# Side-chain swaps in a minibinder against a gene transfer agent family protein

The starting design is a 67-residue minibinder that lays two helices against a gene transfer agent family protein from Hyphomicrobiales.

Target sequence, possibly one domain of the protein: MAGFDARVTIPWADGDHVFRLALDQLLELQDKTDAGPMELMVRLRGQRWRVQDLRETIRLGLIGGGKPPAEALVLVRRYVDGRPLLESIPVALEIIVAALTMPEDAGGGKVAAEMETGASPPPPSTDAAPSSGLGPTPSEQ

Starting binder sequence: SVPIQIILTILAIKALTQAIINLKTRPPSDKPKIRKHIRILQIVIRLFREELEKQIEEERRRRGGNN

Structure prediction before any mutation:
Amino acid sequence: MAGFDARVTIPWADGDHVFRLALDQLLELQDKTDAGPMELMVRLRGQRWRVQDLRETIRLGLIGGGKPPAEALVLVRRYVDGRPLLESIPVALEIIVAALTMPEDAGGGKVAAEMETGASPPPPSTDAAPSSGLGPTPSEQ
Amino acid sequence: SVPIQIILTILAIKALTQAIINLKTRPPSDKPKIRKHIRILQIVIRLFREELEKQIEEERRRRGGNN
Repeated sequence: MAGFDARVTIPWADGDHVFRLALDQLLELQDKTDAGPMELMVRLRGQRWRVQDLRETIRLGLIGGGKPPAEALVLVRRYVDGRPLLESIPVALEIIVAALTMPEDAGGGKVAAEMETGASPPPPSTDAAPSSGLGPTPSEQ
Repeated sequence: SVPIQIILTILAIKALTQAIINLKTRPPSDKPKIRKHIRILQIVIRLFREELEKQIEEERRRRGGNN
């Protein structure tokens, strides 16, 4: 039952908003945009997006982050539809990246509180077994 | 003239860079929350920079390599 936490708080529109594309939101987003999340990232970074790619990513991200659907729609109408659409491209991409990639989050995001300066040790080679380390340990074979 | 896709990609990188700068002025009590956001922004900036390099190379080929 453990899920990854795709939650991210972004200063957007009129303040800080929590976004999260959980599995249900990702499935609906895929249906609404006719594209999987990786294709959406390609569209967004390559300036081949459609309006729905922006609107639905932000709308579903707000809902997955806890906003009631009616409030999410109001925010999208005001700050996506009522603003230059180009403003929404980076936020949409941030939301999708947060849902798909958790670089420090192999099972939770708590490690991020360690700060990368002293808290991101190089992964030890998984040399827990007596692998006869040849020069540099390839760690995983 | 510079293609609009290149201009838009540059503008996105600038906006994201400014967003990181703004987040770094937040009080220390927000630090756990913004750290995840900053790392996501750094990933997004990298994606846009890679896209920008691709766009520039494609434009060079279109202008000089229509052969």

The binder's second helix supplies most of the interface. Its Lys36 and His37 meet the target's stretch from Asp5 to Pro11, its Ile40, Ile43 and Val44 cover the target helix bearing Glu94 and Val97, and its Leu47, Phe48, Glu50 and Glu51 surround target Arg45. The first helix touches target Gln47, Leu86, Pro90 and Pro11, while binder Arg26, in the connecting loop, pairs with target Asp16.

All structures and outcomes here are computed, and none has been confirmed by experiment. Each mutant is compared with its parent, the best design up to that point.

## His37Ile/Ile40Met

Judged against the parent, the His37Ile/Ile40Met mutant's predicted hold is far looser. In the parent's second helix, His37 rests on target Val8, Ile10 and Pro11 and hydrogen-bonds to target Glu94 and the Thr9 backbone. Binder Ile40 sits among target Val8, Glu94, Val97 and Ala98.

Isoleucine cannot make histidine's side-chain hydrogen bonds, and the longer methionine may fit poorly. The mutant cannot be placed reliably, so both explanations remain inferences.

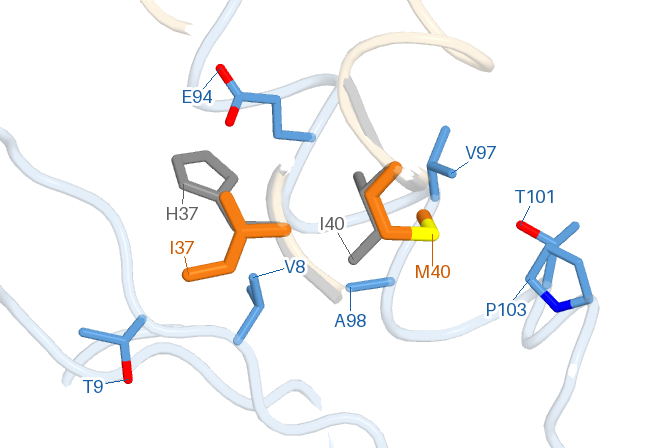
Ile40Met and His37Ile laid onto the parent's pose, with old side chains gray, new ones orange, and target residues including Val8, Thr9, Glu94 and Val97 blue. These views use one predicted model apiece and draw its polar contacts as dashes; the text counts only contacts that most of the models share.

## Val44Tyr/Glu50Met

Assessed by computation, Val44Tyr/Glu50Met underperforms the parent by a wide margin. On the second helix, Val44 nestles against target Leu93, Glu94 and Val97, and Glu50 forms a salt bridge with target Arg45. Tyrosine may be too large for valine's space, and methionine has no charge to offer arginine. No dependable pose emerges to show which matters.

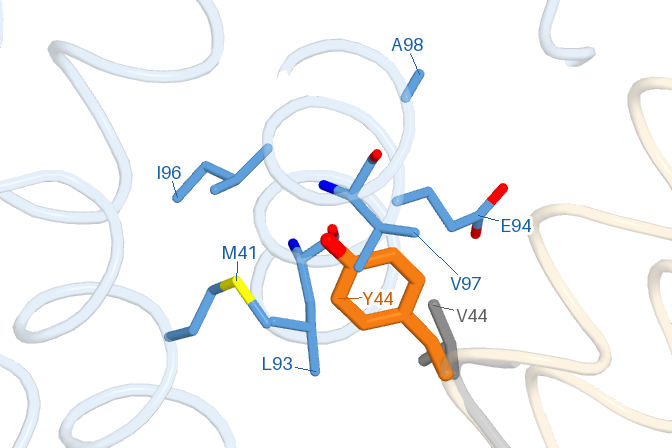
Val44Tyr laid onto the parent's pose, near target Met41, Leu93, Glu94 and Val97.

## Thr9Trp/Ala12Trp

There is reason to expect that Thr9Trp/Ala12Trp makes binding neither stronger nor weaker. In the first helix, binder Thr9 only grazes target Arg45 and Gln47, and Ala12 has no consistent partner. Trp9 makes no lasting contact, whereas Trp12 lies on target Pro90, Leu93 and Glu94.

The binder moves, bringing its Leu8 against target Ile89 but giving up the packing of its Leu16 and Leu23 and the bond from His37 to the target backbone. Gains and losses plausibly cancel, and the swaps are not kept.

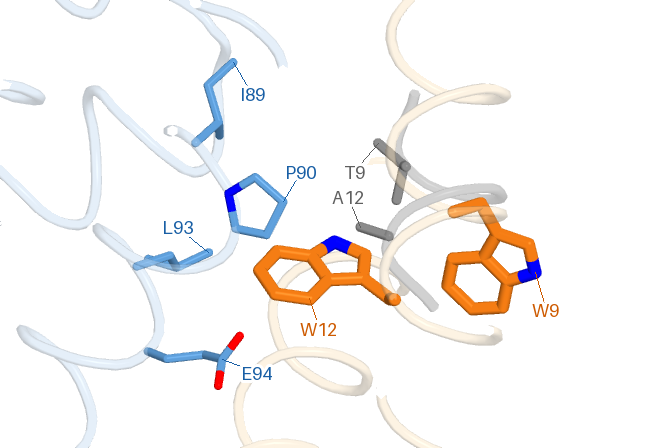
Ala12Trp and Thr9Trp with target Ile89, Pro90, Leu93 and Glu94, the parent laid onto the new pose.

## Arg26Asn/His37Lys

The model estimates that Arg26Asn/His37Lys greatly diminishes binding. Asparagine lacks the charge that pairs the loop's Arg26 with target Asp16. Lysine might attract target Glu94, but it lacks the compact ring that His37 sets against the target strand. With no trustworthy pose for the mutant, either loss could be responsible.

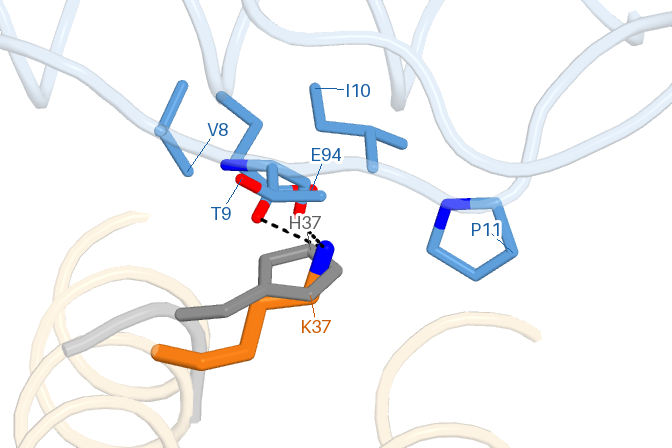
His37Lys beside target Val8, Thr9, Ile10, Pro11 and Glu94.

## Gln5Ser/Thr9Asp

With Gln5Ser/Thr9Asp, predicted binding comes out weaker than for the parent. The first helix's Gln5 leans on target Gln47, which the shorter serine hardly reaches. Binder Asp9 gains a hydrogen bond to that same glutamine, but binder Lys33 loses target Thr9 and binder Glu51 loses target Gly46. The new bond apparently does not repay the lost packing.

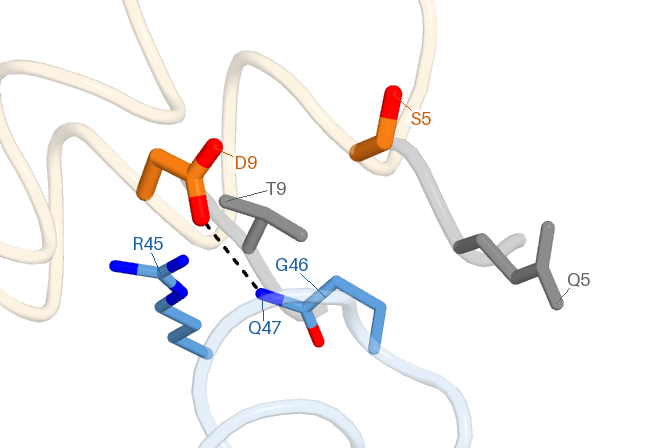
Thr9Asp and Gln5Ser beside target Arg45, Gly46 and Gln47.

## Glu51Phe/Gln55Leu

Set against the parent, Glu51Phe/Gln55Leu has a modelled hold that is neither firmer nor looser. On the second helix, Phe51 keeps glutamate's packing against target Arg45 and Gly46 but gives up its salt bridge. Position 55 stays disengaged.

As the binder shifts, its Gln5 hydrogen-bonds to the target's Gly46 backbone and its Leu47 reaches target Met41, which may compensate. The parent is retained.

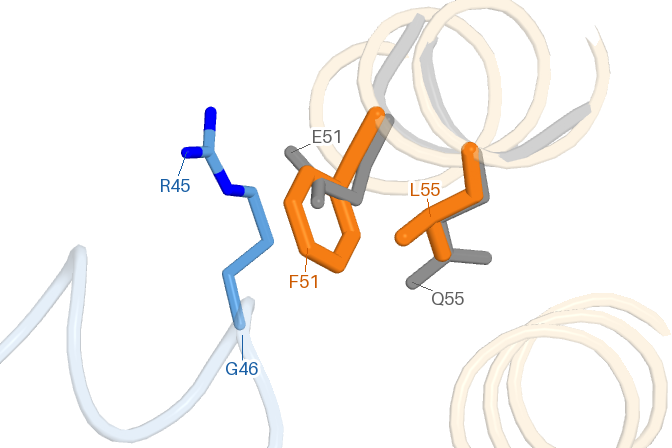
Glu51Phe and Gln55Leu with target Arg45 and Gly46, the parent laid onto the new pose.

## Leu8Asp/Ala12Val

On assessment, Leu8Asp/Ala12Val is predicted to underperform the parent. The first helix's Leu8 lies against target Gln47 and Leu86. In the shifted mutant, Asp8 merely brushes them, and Val12 scarcely reaches target Pro90. A short, charged side chain probably suits the greasy surface of Leu86 poorly, although valine's share in the outcome is unknown.

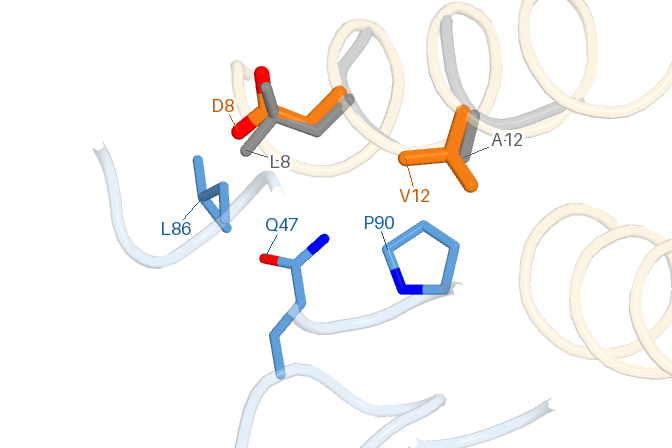
Leu8Asp and Ala12Val with target Gln47, Leu86 and Pro90, the parent laid onto the new pose.

## Leu8Phe/Lys33Glu

Leu8Phe/Lys33Glu can be expected to make binding weaker. Phe8 keeps leucine's target partners, Gln47 and Leu86. On the second helix, however, Glu33 loses lysine's contact with target Thr9. The pose changes, binder Lys36 loses its bond to the target's Asp5 backbone, and binder His37 leaves target Pro11. Repulsion between Glu33 and target Asp16 is one possible cause, but neither swap is tested alone.

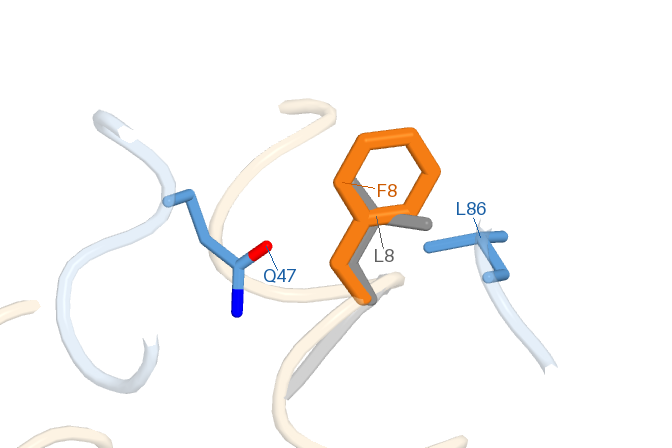
Leu8Phe with target Gln47 and Leu86, the parent laid onto the new pose.

## Leu16Ile/Leu47Ala

By the model's estimate, Leu16Ile/Leu47Ala diminishes binding. On the first helix, Ile16 still covers target Pro90, while on the second, Ala47 retains little of leucine's contact with target Arg45. The binder shifts, and its His37 loses the bond to the target's Thr9 backbone. Uncovering arginine's long side chain may be costly, and isoleucine's different branching could also disturb the fit.

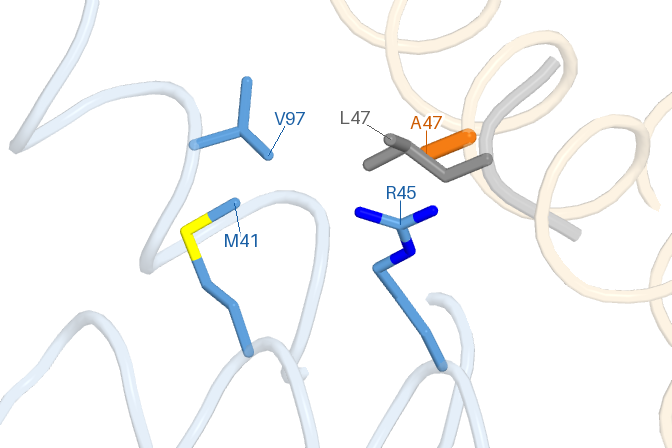
Leu47Ala beside target Met41, Arg45 and Val97.

## Lys36Leu/Glu51Trp

With Lys36Leu/Glu51Trp, computed binding comes out far weaker than for the parent. Binder Lys36 hydrogen-bonds to the backbone of target Asp5 and Arg7, which a leucine side chain cannot do. Tryptophan replaces Glu51's salt bridge to target Arg45 with a bulky ring.

The mutant has no convincing pose. Phenylalanine was tolerated at 51, which casts suspicion on Lys36Leu, but the larger tryptophan could contribute.

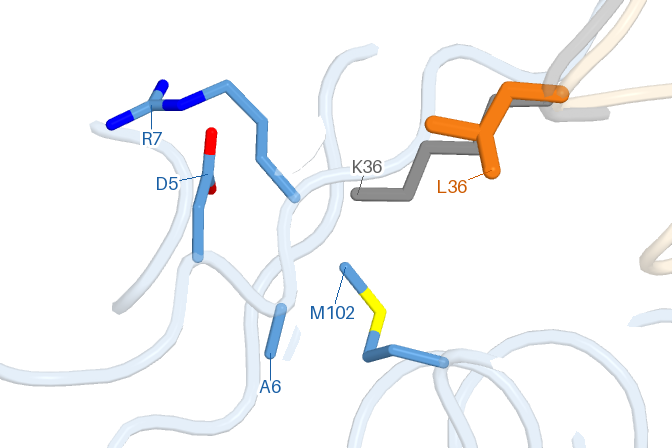
Lys36Leu laid onto the parent's pose, near target Asp5, Ala6, Arg7 and Met102.

## Leu8Tyr/Ile10Thr

Compared with the parent, Leu8Tyr/Ile10Thr has a firmer predicted hold. Tyr8 keeps leucine's contacts with target Gln47 and Leu86 and extends to Ile89. Binder position 10 has no regular target partner before or after.

Tyrosine's broad ring and polar tip may suit this partly greasy, partly polar patch, though an indirect effect of Thr10 is possible. The gain comes even as binder His37 loses its bond to the target backbone and binder Val44 leaves target Val97. Both swaps are carried forward in the new parent.

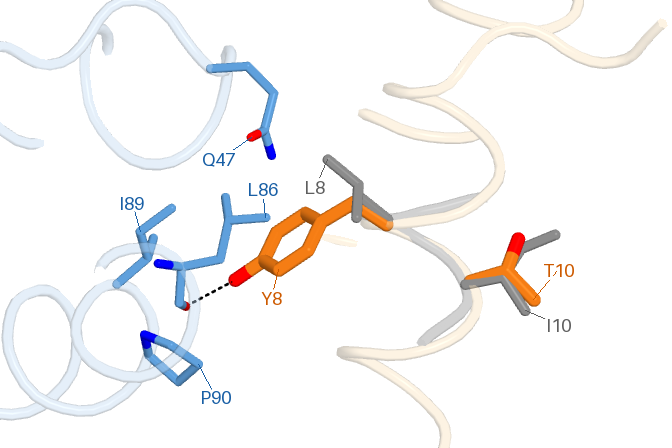
Leu8Tyr and Ile10Thr with target Gln47, Leu86, Ile89 and Pro90, the previous binder laid onto the new pose.

## Asp30Lys/Glu51Gln

When modelled, Asp30Lys/Glu51Gln falls far short of the new parent. Position 30, early in the second helix, holds no target residue in either form. Gln51 still lies against target Arg45 but loses the salt bridge and the contact with Gly46.

In the altered pose, binder Tyr8 and His37 gain bonds to the target backbone, and Val44 regains target Val97. Yet His37 leaves target Pro11, and binder Lys33 loses the salt bridge to target Asp16 that it makes in this parent. Reversing the charge at 30 may unsettle nearby Lys33, though the contacts do not clearly explain so large a drop.

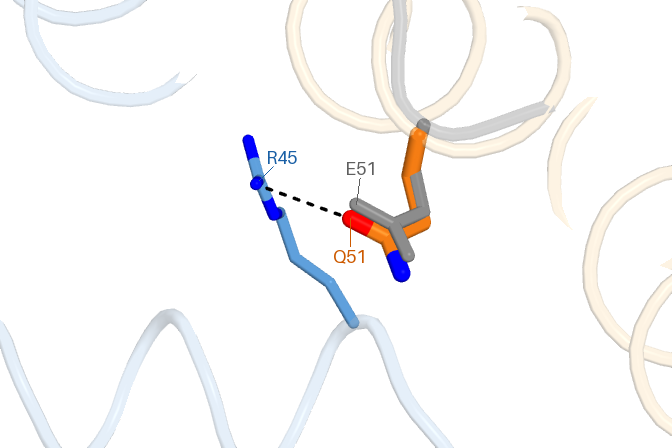
Glu51Gln with target Arg45, the parent laid onto the new pose.

## Gln5His/Tyr8Leu

There is reason to expect weaker binding from Gln5His/Tyr8Leu. His5 rests on target Gln47 as glutamine did, while the return to Leu8 gives up target Ile89. Binder Val44 recovers target Val97, but binder Glu51 loses its salt bridge to target Arg45. Since binder Thr10 remains, the result supports a role for Tyr8 without clearing His5 of blame.

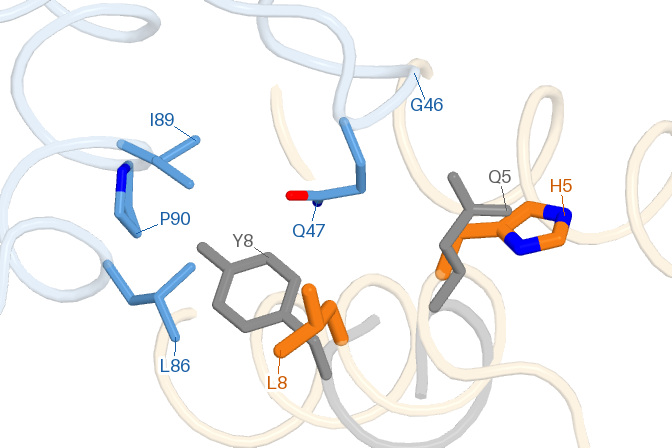
Tyr8Leu and Gln5His beside target Gly46, Gln47, Leu86, Ile89 and Pro90.

## Tyr8Leu/His37Asn

The model estimates that Tyr8Leu/His37Asn reduces binding. Leu8 again falls short of target Ile89. Asn37 keeps target Val8 and bonds to the target's Thr9 backbone, but loses histidine's contacts with target Ile10, Pro11 and Glu94. The binder moves, breaking its Glu50 salt bridge to target Arg45. Asparagine seems to do only part of histidine's job, and both swaps may carry a cost.

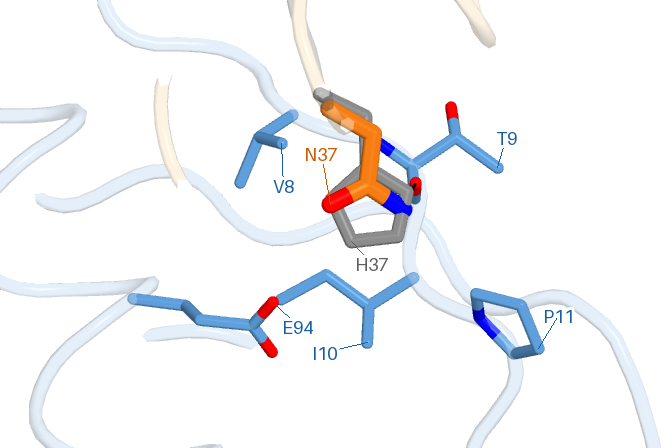
His37Asn beside target Val8, Thr9, Ile10, Pro11 and Glu94.

## Leu16Ile/Arg26Asp

With Leu16Ile/Arg26Asp, binding is predicted to be weaker than for the parent. Ile16 preserves the contact with target Pro90, but Asp26 loses arginine's salt bridge to target Asp16 and may repel it. In the shifted pose, binder Lys33 also parts from Asp16 and His37 leaves target Val8, although binder Ile40 gains target Pro103. Charge mismatch is a plausible cause, with isoleucine's own effect still unresolved.

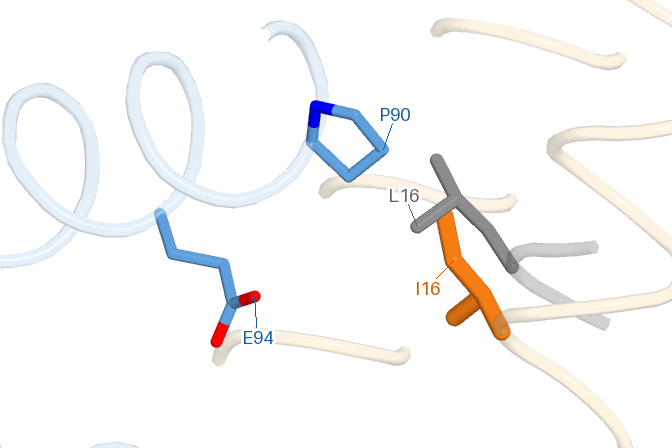
Leu16Ile beside target Pro90 and Glu94.

## Glu51Gln/Gln55Asp

Judged against the parent, the Glu51Gln/Gln55Asp mutant's computed hold is firmer. The binder repositions, and Gln51 lies against target Arg45 and Gly46 without glutamate's salt bridge. Gln55 only skimmed target Gln47, and Asp55 has no persistent partner.

These contacts do not explain the gain. Glu51Gln also appears in the much poorer mutant with Asp30Lys, so the accompanying swap evidently matters. Gln51 and Asp55 are both kept.

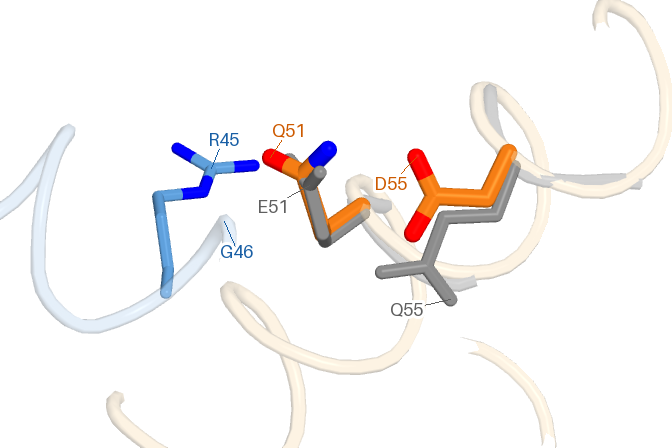
Glu51Gln and Gln55Asp with target Arg45 and Gly46, the previous binder laid onto the new pose.

## What this target wants from a binder

The best design carries Leu8Tyr/Ile10Thr/Glu51Gln/Gln55Asp. It is predicted to bind far better than the start, with a confidently modelled interface.

Final binder sequence: SVPIQIIYTTLAIKALTQAIINLKTRPPSDKPKIRKHIRILQIVIRLFREQLEKDIEEERRRRGGNN

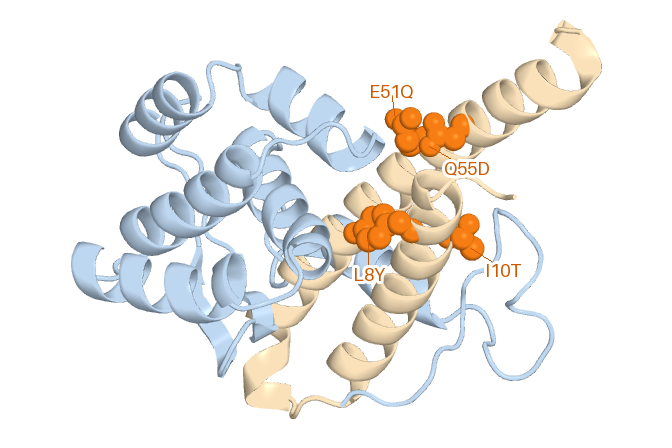
The whole final complex, with the target pale blue, the binder pale orange and side chains that differ from the start as orange spheres.

The predictions favor a second helix with histidine at 37, between the target strand and Glu94, and lysine at 36, bonding to the target backbone. They also favor branched hydrophobic residues at 40 and 44 against the target helix, with Leu47 and Glu50 alongside Phe48 around target Arg45. Binder position 51 can do without its charge in some combinations, and the tolerated replacements keep contact with target Arg45 and Gly46.

Elsewhere, the favored binder has tyrosine at 8, spanning target Gln47, Leu86 and Ile89, glutamine at 5 against Gln47, and leucine at 16 over target Pro90. It keeps positive side chains at 26 and 33, facing target Asp16.

Because the swaps come in pairs, these single-position preferences are inferences. Within that limit, the predictions argue against acids at binder positions 8, 26 and 33, shortened side chains at 5 and 47, a large ring at 44, and replacing Lys36 or His37.